Engineer: What is the target?

Analyst: An ATPase from a Nitrospirota bacterium, possibly just one domain of it.

Engineer: And the site?

Analyst: A largely hydrophobic surface of strands, flanking helices and loops. All structures and binding changes here come from computer prediction, with nothing measured in the lab.

Engineer: The target sequence is: MFIRLIAPESLHLGFASAGVECIPVETAQDAWPVIAESIAQPDLAILLIATTIAEPWRAELEQVQASRAFPLILEIPDLAHEPPRGADILSSLMTRFGLKV

Our starting 89-residue minibinder is: SPREIIRAILAEGIKLLYSAVMAVMEGKGKDPEKAIKFVEKAKKAVEELIEELKKNKSIPKKEKDQAIAILRELIRMLERLIEKLKKEQ

A model of the two together, with the target as the first chain:
Amino acid sequence: MFIRLIAPESLHLGFASAGVECIPVETAQDAWPVIAESIAQPDLAILLIATTIAEPWRAELEQVQASRAFPLILEIPDLAHEPPRGADILSSLMTRFGLKV
Amino acid sequence: SPREIIRAILAEGIKLLYSAVMAVMEGKGKDPEKAIKFVEKAKKAVEELIEELKKNKSIPKKEKDQAIAILRELIRMLERLIEKLKKEQ
């Protein structure tokens, strides 16, 4: 089973370094064929989608998730488009998990 | 339901991976040893999620084993991040 990220390339570096399979999609309008192909993969365990890419497809994604145990579909923030939010996310995660960086 | 429990645990595992990726990107140009310590704590937290799944007897064995395998893959991803940070020092 594998994990795939559908996101703008700017979000790939950290996830690609961890070994996540990353598929570049820069606009949400172009995303559905890649999303649908991913959902059709029998070995896909988790599909990660940047929030800005997933937004117009949430109704379809919810329907898939209701009908299947796998893949688990999760949205992640697109830090390239939300600069103040990116810093807040890291700070919040560090506080929540009791960690220092 | 068992599916909701599995989804919640896997989502928590992904949040730990996400936070580790963010810590690595923030820290590798400044303090890689703190980033390594952060990712090691995230890895230990994922190991605790595996133990939580093992203890839950309401989850069918096949789904439990699949979820554990996914969490172990997350642990391997966290280990890869640590290895990359150590090599860049």

How does it sit?

Analyst: Its first and third helices make most of the contacts, while the second reaches the target's tail. Each round makes substitutions in the template, meaning the best binder so far.

Engineer: How would you describe the impact of R7→F with E26→L on binding?

Analyst: Negative, most likely, so the template stays. R7 hydrogen-bonds to the backbone of target Q65 and R68 and rests against L72, while E26 has no steady contact. The variant cannot be placed with confidence. Phenylalanine can't donate those bonds, a plausible cause, though the two substitutions aren't separated.

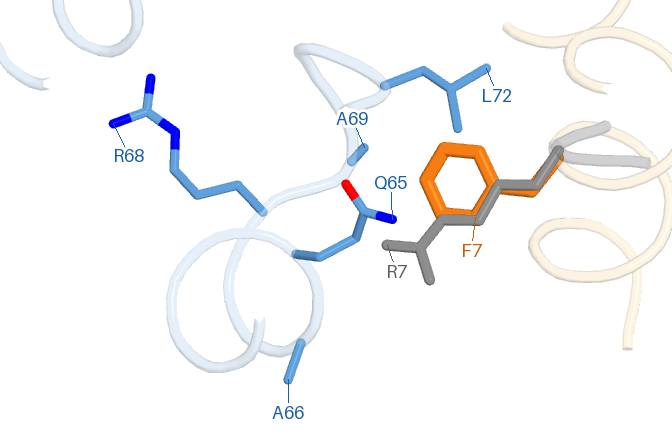
R7→F near target Q65, R68 and L72, with the old side chain gray, the new one orange and target residues blue. Each close-up shows one of several predicted models, with close polar atoms joined by dashes; the text follows the consensus of the predictions, so the two can differ.

Engineer: Is binding gained or reduced with E12→A?

Analyst: Gained, by a large predicted margin, and this becomes the template. In the first helix, E12 only grazes target F97, and A12 only grazes L90. But the binder shifts: its K15 and L16 meet target L90 and its K44 meets F97, while its M22 leaves L79 and its F38 leaves M94. Removing a charge beside this hydrophobic patch may allow a better seating.

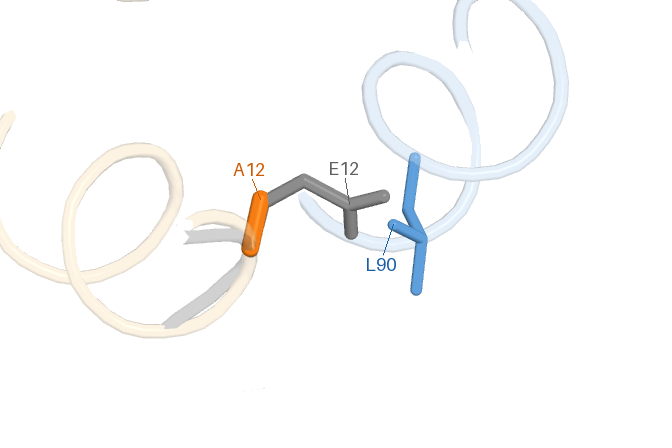
E12→A near target L90, with the old binder laid onto the new pose.

Engineer: Will K15→Q with M77→H let the binder engage the target more strongly?

Analyst: No, far less strongly in the prediction, so neither is kept. K15 forms a salt bridge with target E82 and touches L90; neutral Q15 instead touches L93 and hydrogen-bonds to R96. In the third helix, M77 lies against target I3, A18 and V20; H77 gives up I3, adding G19 and a bond to the A18 backbone. The pose shifts, and the second helix loses contacts with target F97 and L99. This round alone can't divide the blame.

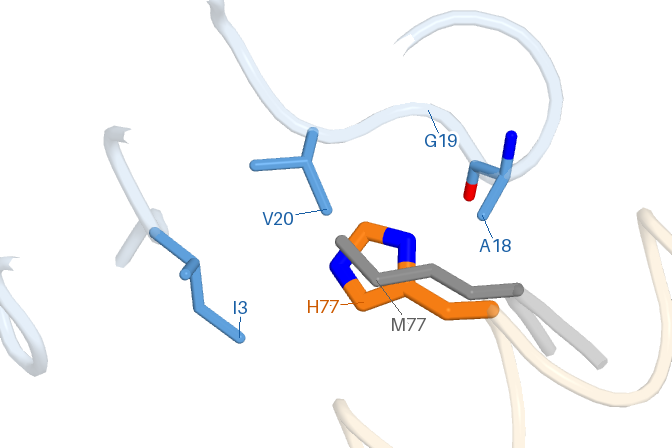
M77→H beside target I3, A18, G19 and V20.

Engineer: Choose one label for A20→G: beneficial, detrimental, or neutral.

Analyst: Detrimental, as modelled, and it is dropped. Neither residue touches the target steadily, so contacts don't explain it. Glycine's flexibility may weaken the first helix.

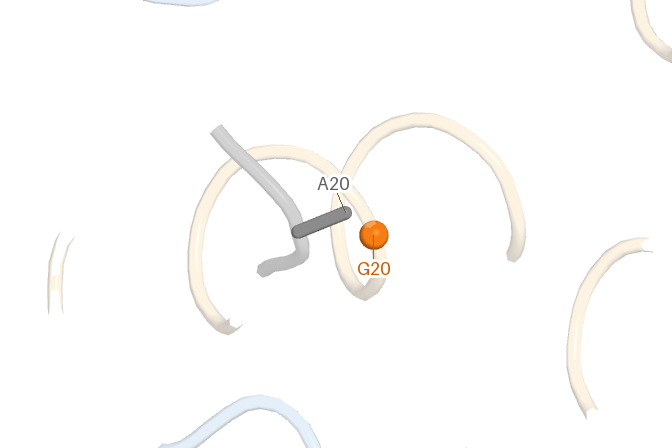
A20→G, with no target residue close enough to draw.

Engineer: Up, down, or flat: binding after L16→F with L81→F?

Analyst: Sharply down, by the prediction, leaving the template as it is. F16 trades leucine's contact with target L90 for L93, M94 and L99. L81 touches target S17 and A18, but F81 keeps only S17. Binder K41 also loses target L99, and binder R80 no longer leans on A18. Either ring may be too bulky for a surface that leucine already fits.

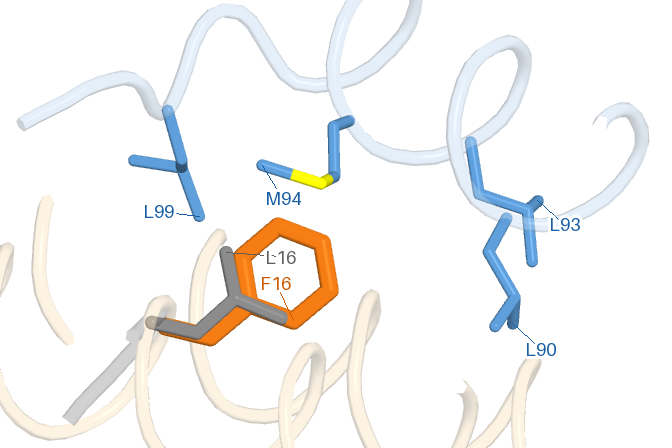
L16→F among target L90, L93, M94 and L99.

Engineer: Does A8→I with R80→H make this a better binder?

Analyst: No, a much worse one is predicted, and we keep neither. A8 brushes target P83, R85 and G86, and I8 brushes only G86. R80 lies along target A18 and G19, whereas the shorter H80 hardly reaches S17 and A18. Binder R7 gains a bond to target Q65, but the lost packing or added bulk at position 8 may matter more.

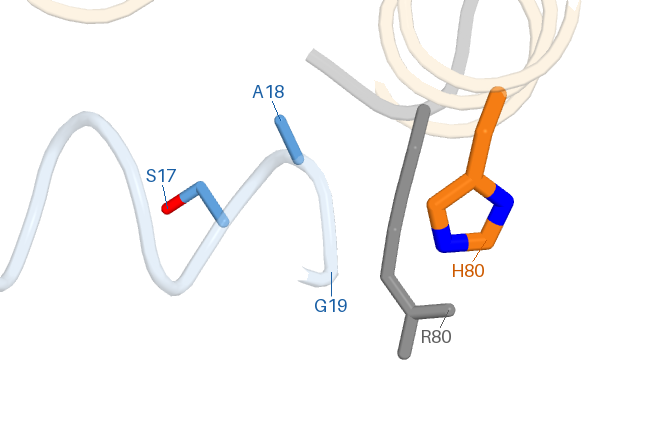
R80→H near target S17, A18 and G19.

Engineer: How would you describe the impact of I14→L?

Analyst: Strongly negative, most likely, so isoleucine stays. I14 nestles against target I46, L48 and L74 on the strands, and with leucine no reliable pose emerges. The two are equally large and similarly hydrophobic, which suggests that this spot depends on where the side chain branches.

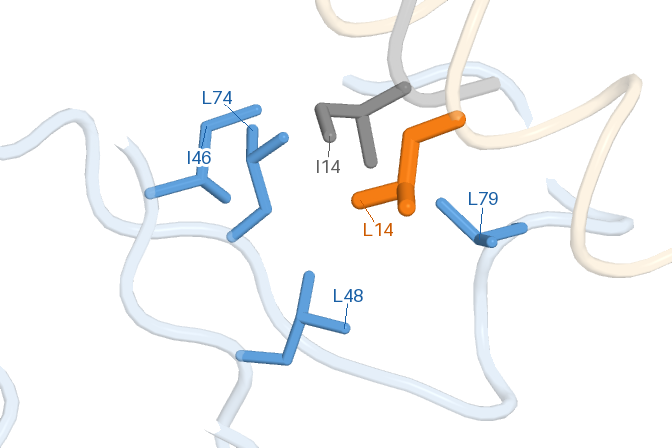
I14→L beside target I46, L48, L74 and L79.

Engineer: Is binding gained or reduced with V24→Y and E63→L?

Analyst: Gained, in the prediction, and both enter the template. Neither old residue has a steady partner. Now Y24 reaches target S17 from the first helix, and L63 meets target F70 from the third. As the pose shifts, binder R3 gains contact with target R68 and binder K84 bonds to the S17 backbone, though some contacts with target L90 and L99 go. Covering more surface may help, but neither substitution can take the credit alone.

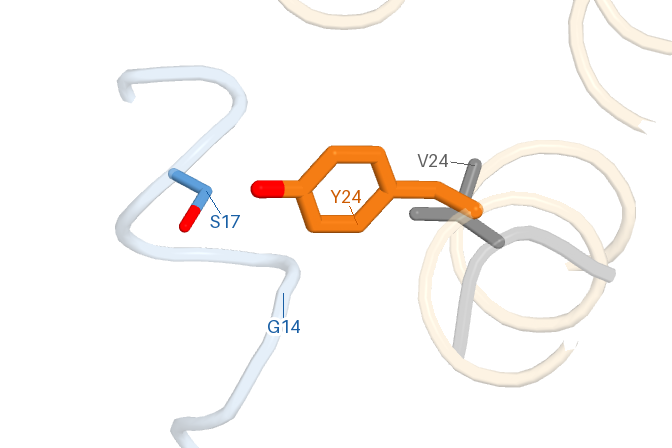
V24→Y near target G14 and S17.

Engineer: Will L10→F with I70→Y let the binder engage more strongly?

Analyst: No, it is expected to engage far less strongly, and the pair is discarded. F10 adds target I46 and F70 to leucine's contact with L72. I70 touches target M1, A45, I46 and F70; Y70 swaps M1 and I46 for F2. Binder R3, L74 and K84 each lose an interaction. Two rings in the same area may crowd it and displace their neighbors.

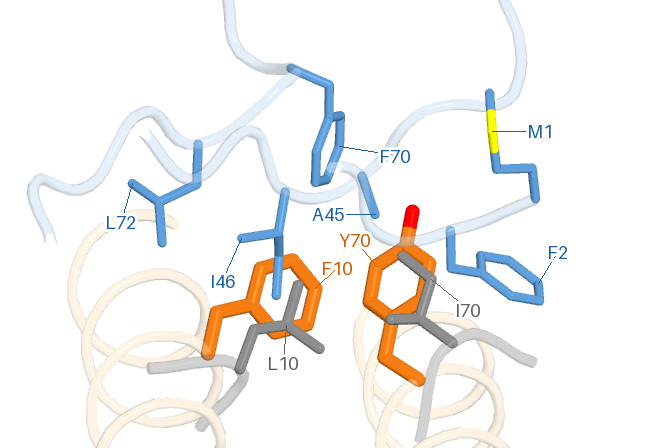
I70→Y and L10→F among target M1, F2, A45, I46, F70 and L72.

Engineer: One label for M77→R: beneficial, detrimental, or neutral?

Analyst: Detrimental, as computed, so methionine stays. Of its target partners I3, A18 and V20, arginine keeps only A18. Binder L74 also loses target I3, despite a few gains elsewhere. A long, charged side chain probably suits this nonpolar hollow poorly.

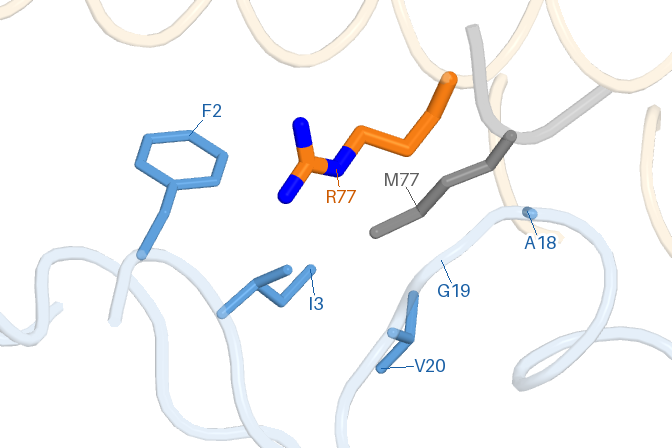
M77→R near target I3, A18 and V20.

Engineer: Up, down, or flat after L63→V with K84→F?

Analyst: Predicted flat, and the template is unchanged. The shorter V63 loses target F70, and F84 rests on target S17 in place of lysine's backbone bond. Binder R80 loses its bond to target A18, and binder Y18 leaves L79. These interactions seem dispensable, unless the changes offset each other.

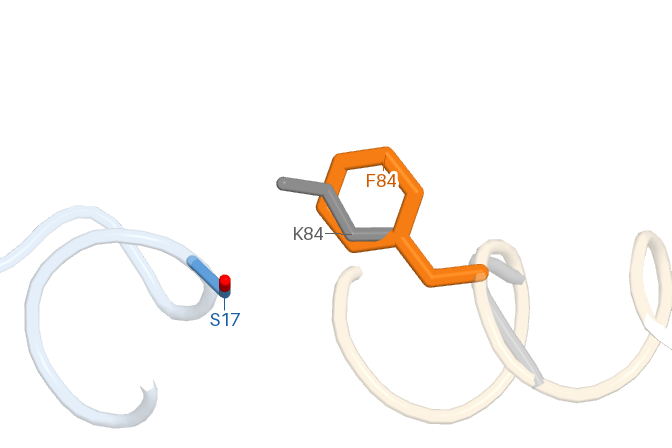
K84→F beside target S17, with the old binder laid onto the new pose.

Engineer: Does A45→V make this a better binder?

Analyst: No, it's no different in the prediction, so it isn't adopted. From the second helix, A45 skims target L90, while valine reaches L93 and F97. There seems to be room for it, but extra hydrophobic contact needn't bring an advantage.

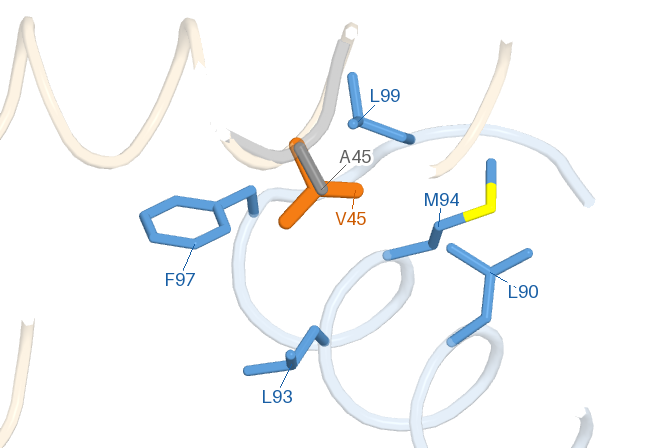
A45→V near target L90, L93 and F97, with the old binder laid onto the new pose.

Engineer: What is the impact of L63→M with R80→N?

Analyst: Negligible, most likely, and the template stands. M63 loses target F70, and binder R3 slips off target R68. N80 preserves arginine's packing and backbone bond at target A18, so a shorter, neutral donor appears adequate. Again, leucine's contact at position 63 looks optional.

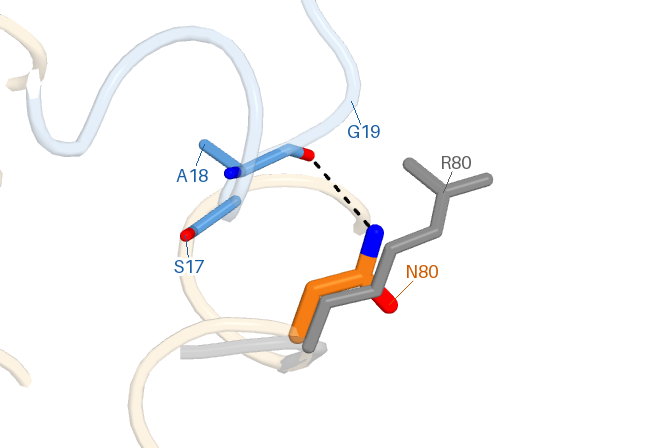
R80→N beside target S17, A18 and G19.

Engineer: Is binding gained or reduced with I70→T?

Analyst: Gained, according to the prediction, making this the new template. Threonine keeps target A45 and I46 but gives up M1 and F70, so no new contact explains it. A smaller branched residue may settle more easily here. That would fit the setback involving tyrosine, though that round also changed L10.

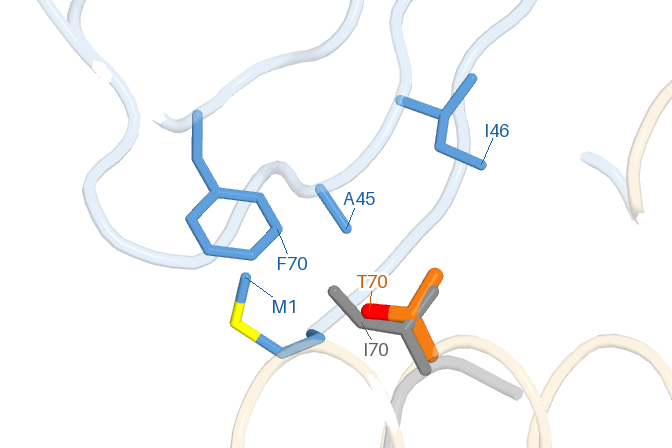
I70→T among target M1, A45, I46 and F70.

Engineer: Will S19→A let the binder engage more strongly?

Analyst: No, about as strongly, as modelled, so serine remains. S19 just brushes target V101. A19 touches target F97, as binder K15 now does too. Either small residue seems acceptable beside the target's tail.

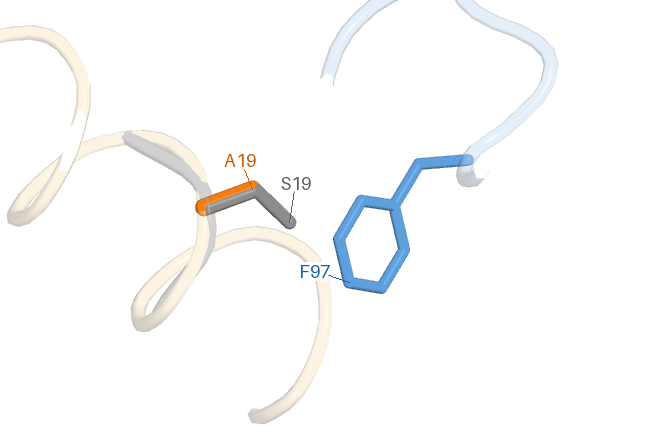
S19→A near target F97, with the old binder laid onto the new pose.

Engineer: One label for M77→H on its own?

Analyst: Neutral, by the prediction, and not carried forward. Histidine keeps target A18 and V20, trades I3 for G19 and bonds to the A18 backbone, while binder R80 loses its own bond there. That looks like an even exchange. It points toward K15→Q as the cause of the earlier large drop, although the template has changed since.

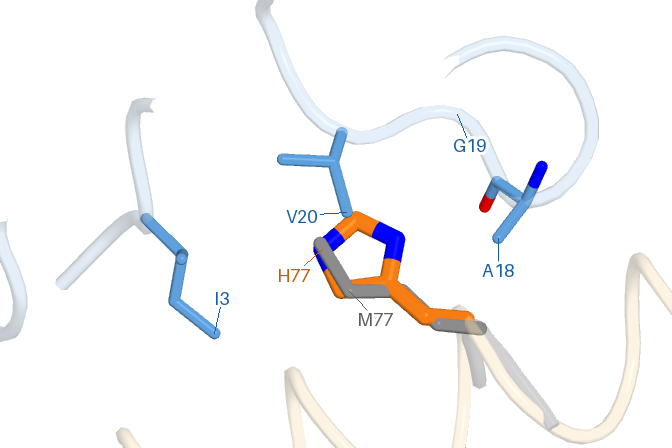
M77→H beside target I3, A18, G19 and V20.

Engineer: Up, down, or flat after Q66→R with M77→H?

Analyst: Flat in the prediction, so we keep the template. In the third helix, R66 retains glutamine's contacts with target M1 and F70 and adds a bond to the P42 backbone. H77 makes the same exchange as before. Binder L17, Y18 and A69 gain contacts too, without evident benefit.

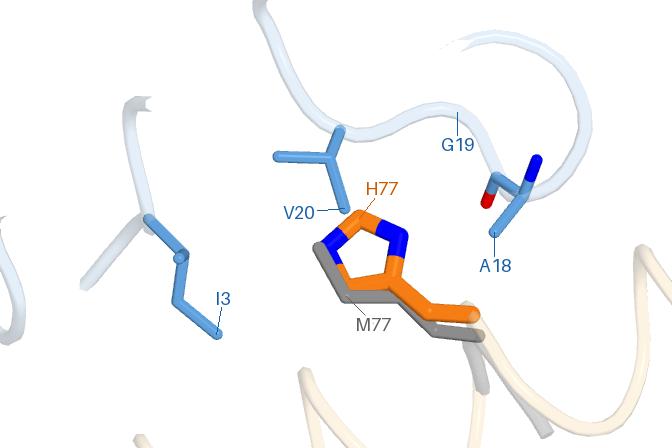
M77→H, made together with Q66→R, near target I3, A18, G19 and V20.

Engineer: Does Q66→R alone make this a better binder?

Analyst: No, it's predicted to be no different, and glutamine stays. Arginine again holds target M1 and F70 and reaches the P42 backbone. A bond at the rim may gain little over bonding to water.

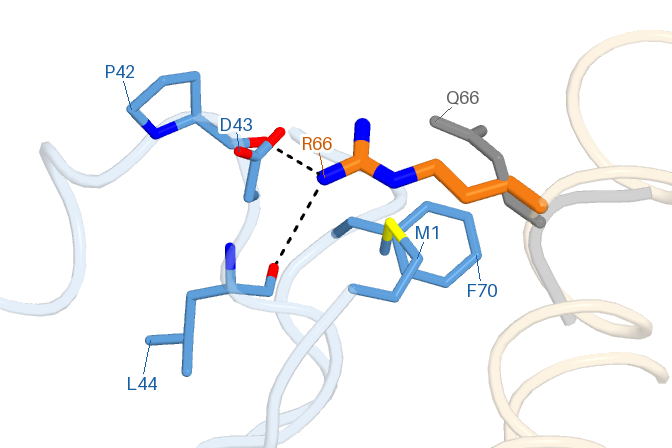
Q66→R near target M1, P42 and F70.

Engineer: How would you describe the impact of A12→V with L81→R?

Analyst: Very negative, most likely, so both are rejected. In the template, A12 sits against target L90, and L81 against target S17 and A18. The variant has no dependable pose. Valine might crowd the first contact, or arginine might put a charge into the second; the pair doesn't tell us which.

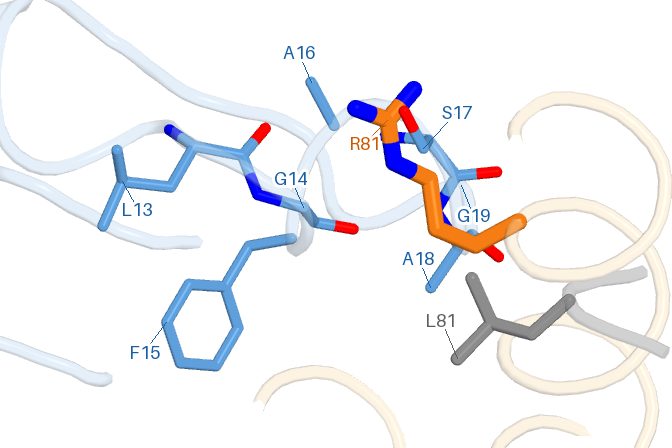
L81→R near target G14, S17 and A18, with the variant laid onto the earlier design's pose.

Engineer: Which design comes out best overall?

Analyst: The one carrying E12→A, V24→Y, E63→L and I70→T. It is predicted to bind far better than the start, with a confidently modelled interface. Its sequence is: SPREIIRAILAAGIKLLYSAVMAYMEGKGKDPEKAIKFVEKAKKAVEELIEELKKNKSIPKKLKDQAIATLRELIRMLERLIEKLKKEQ

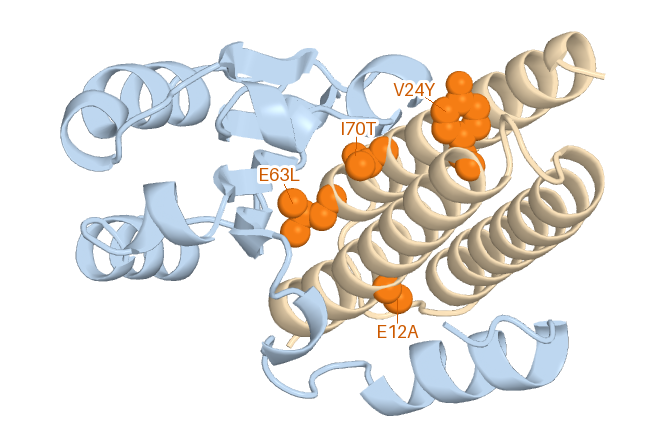
The whole final complex, with the target pale blue, the binder pale orange and side chains that differ from the start as orange spheres.

Engineer: What does this target want from a binder?

Analyst: The predictions favor a closely fitted hydrophobic center with backbone hydrogen bonds around it. Binder I14 needs isoleucine's shape against target I46, L48 and L74. Small, uncharged A12 suits target L90, alongside binder K15 and L16, and compact T70 suits target A45 and I46. Binder Y18 covers target F15, I76 and P77, and binder R7 supplies bonds to the backbone of target Q65 and R68.

Around target S17 and A18, they favor binder L81, with methionine or histidine at 77 and arginine or asparagine at 80. Y24 and L63 help as a pair, though 63 appears tolerant, as do 19, 45, 66 and 84.

They disfavor glutamate at 12, leucine at 14, glycine at 20 and arginine at 77. Aromatic rings at 7, 10, 16, 70 or 81 are suspect too, as is losing K15, though that evidence comes only from paired substitutions.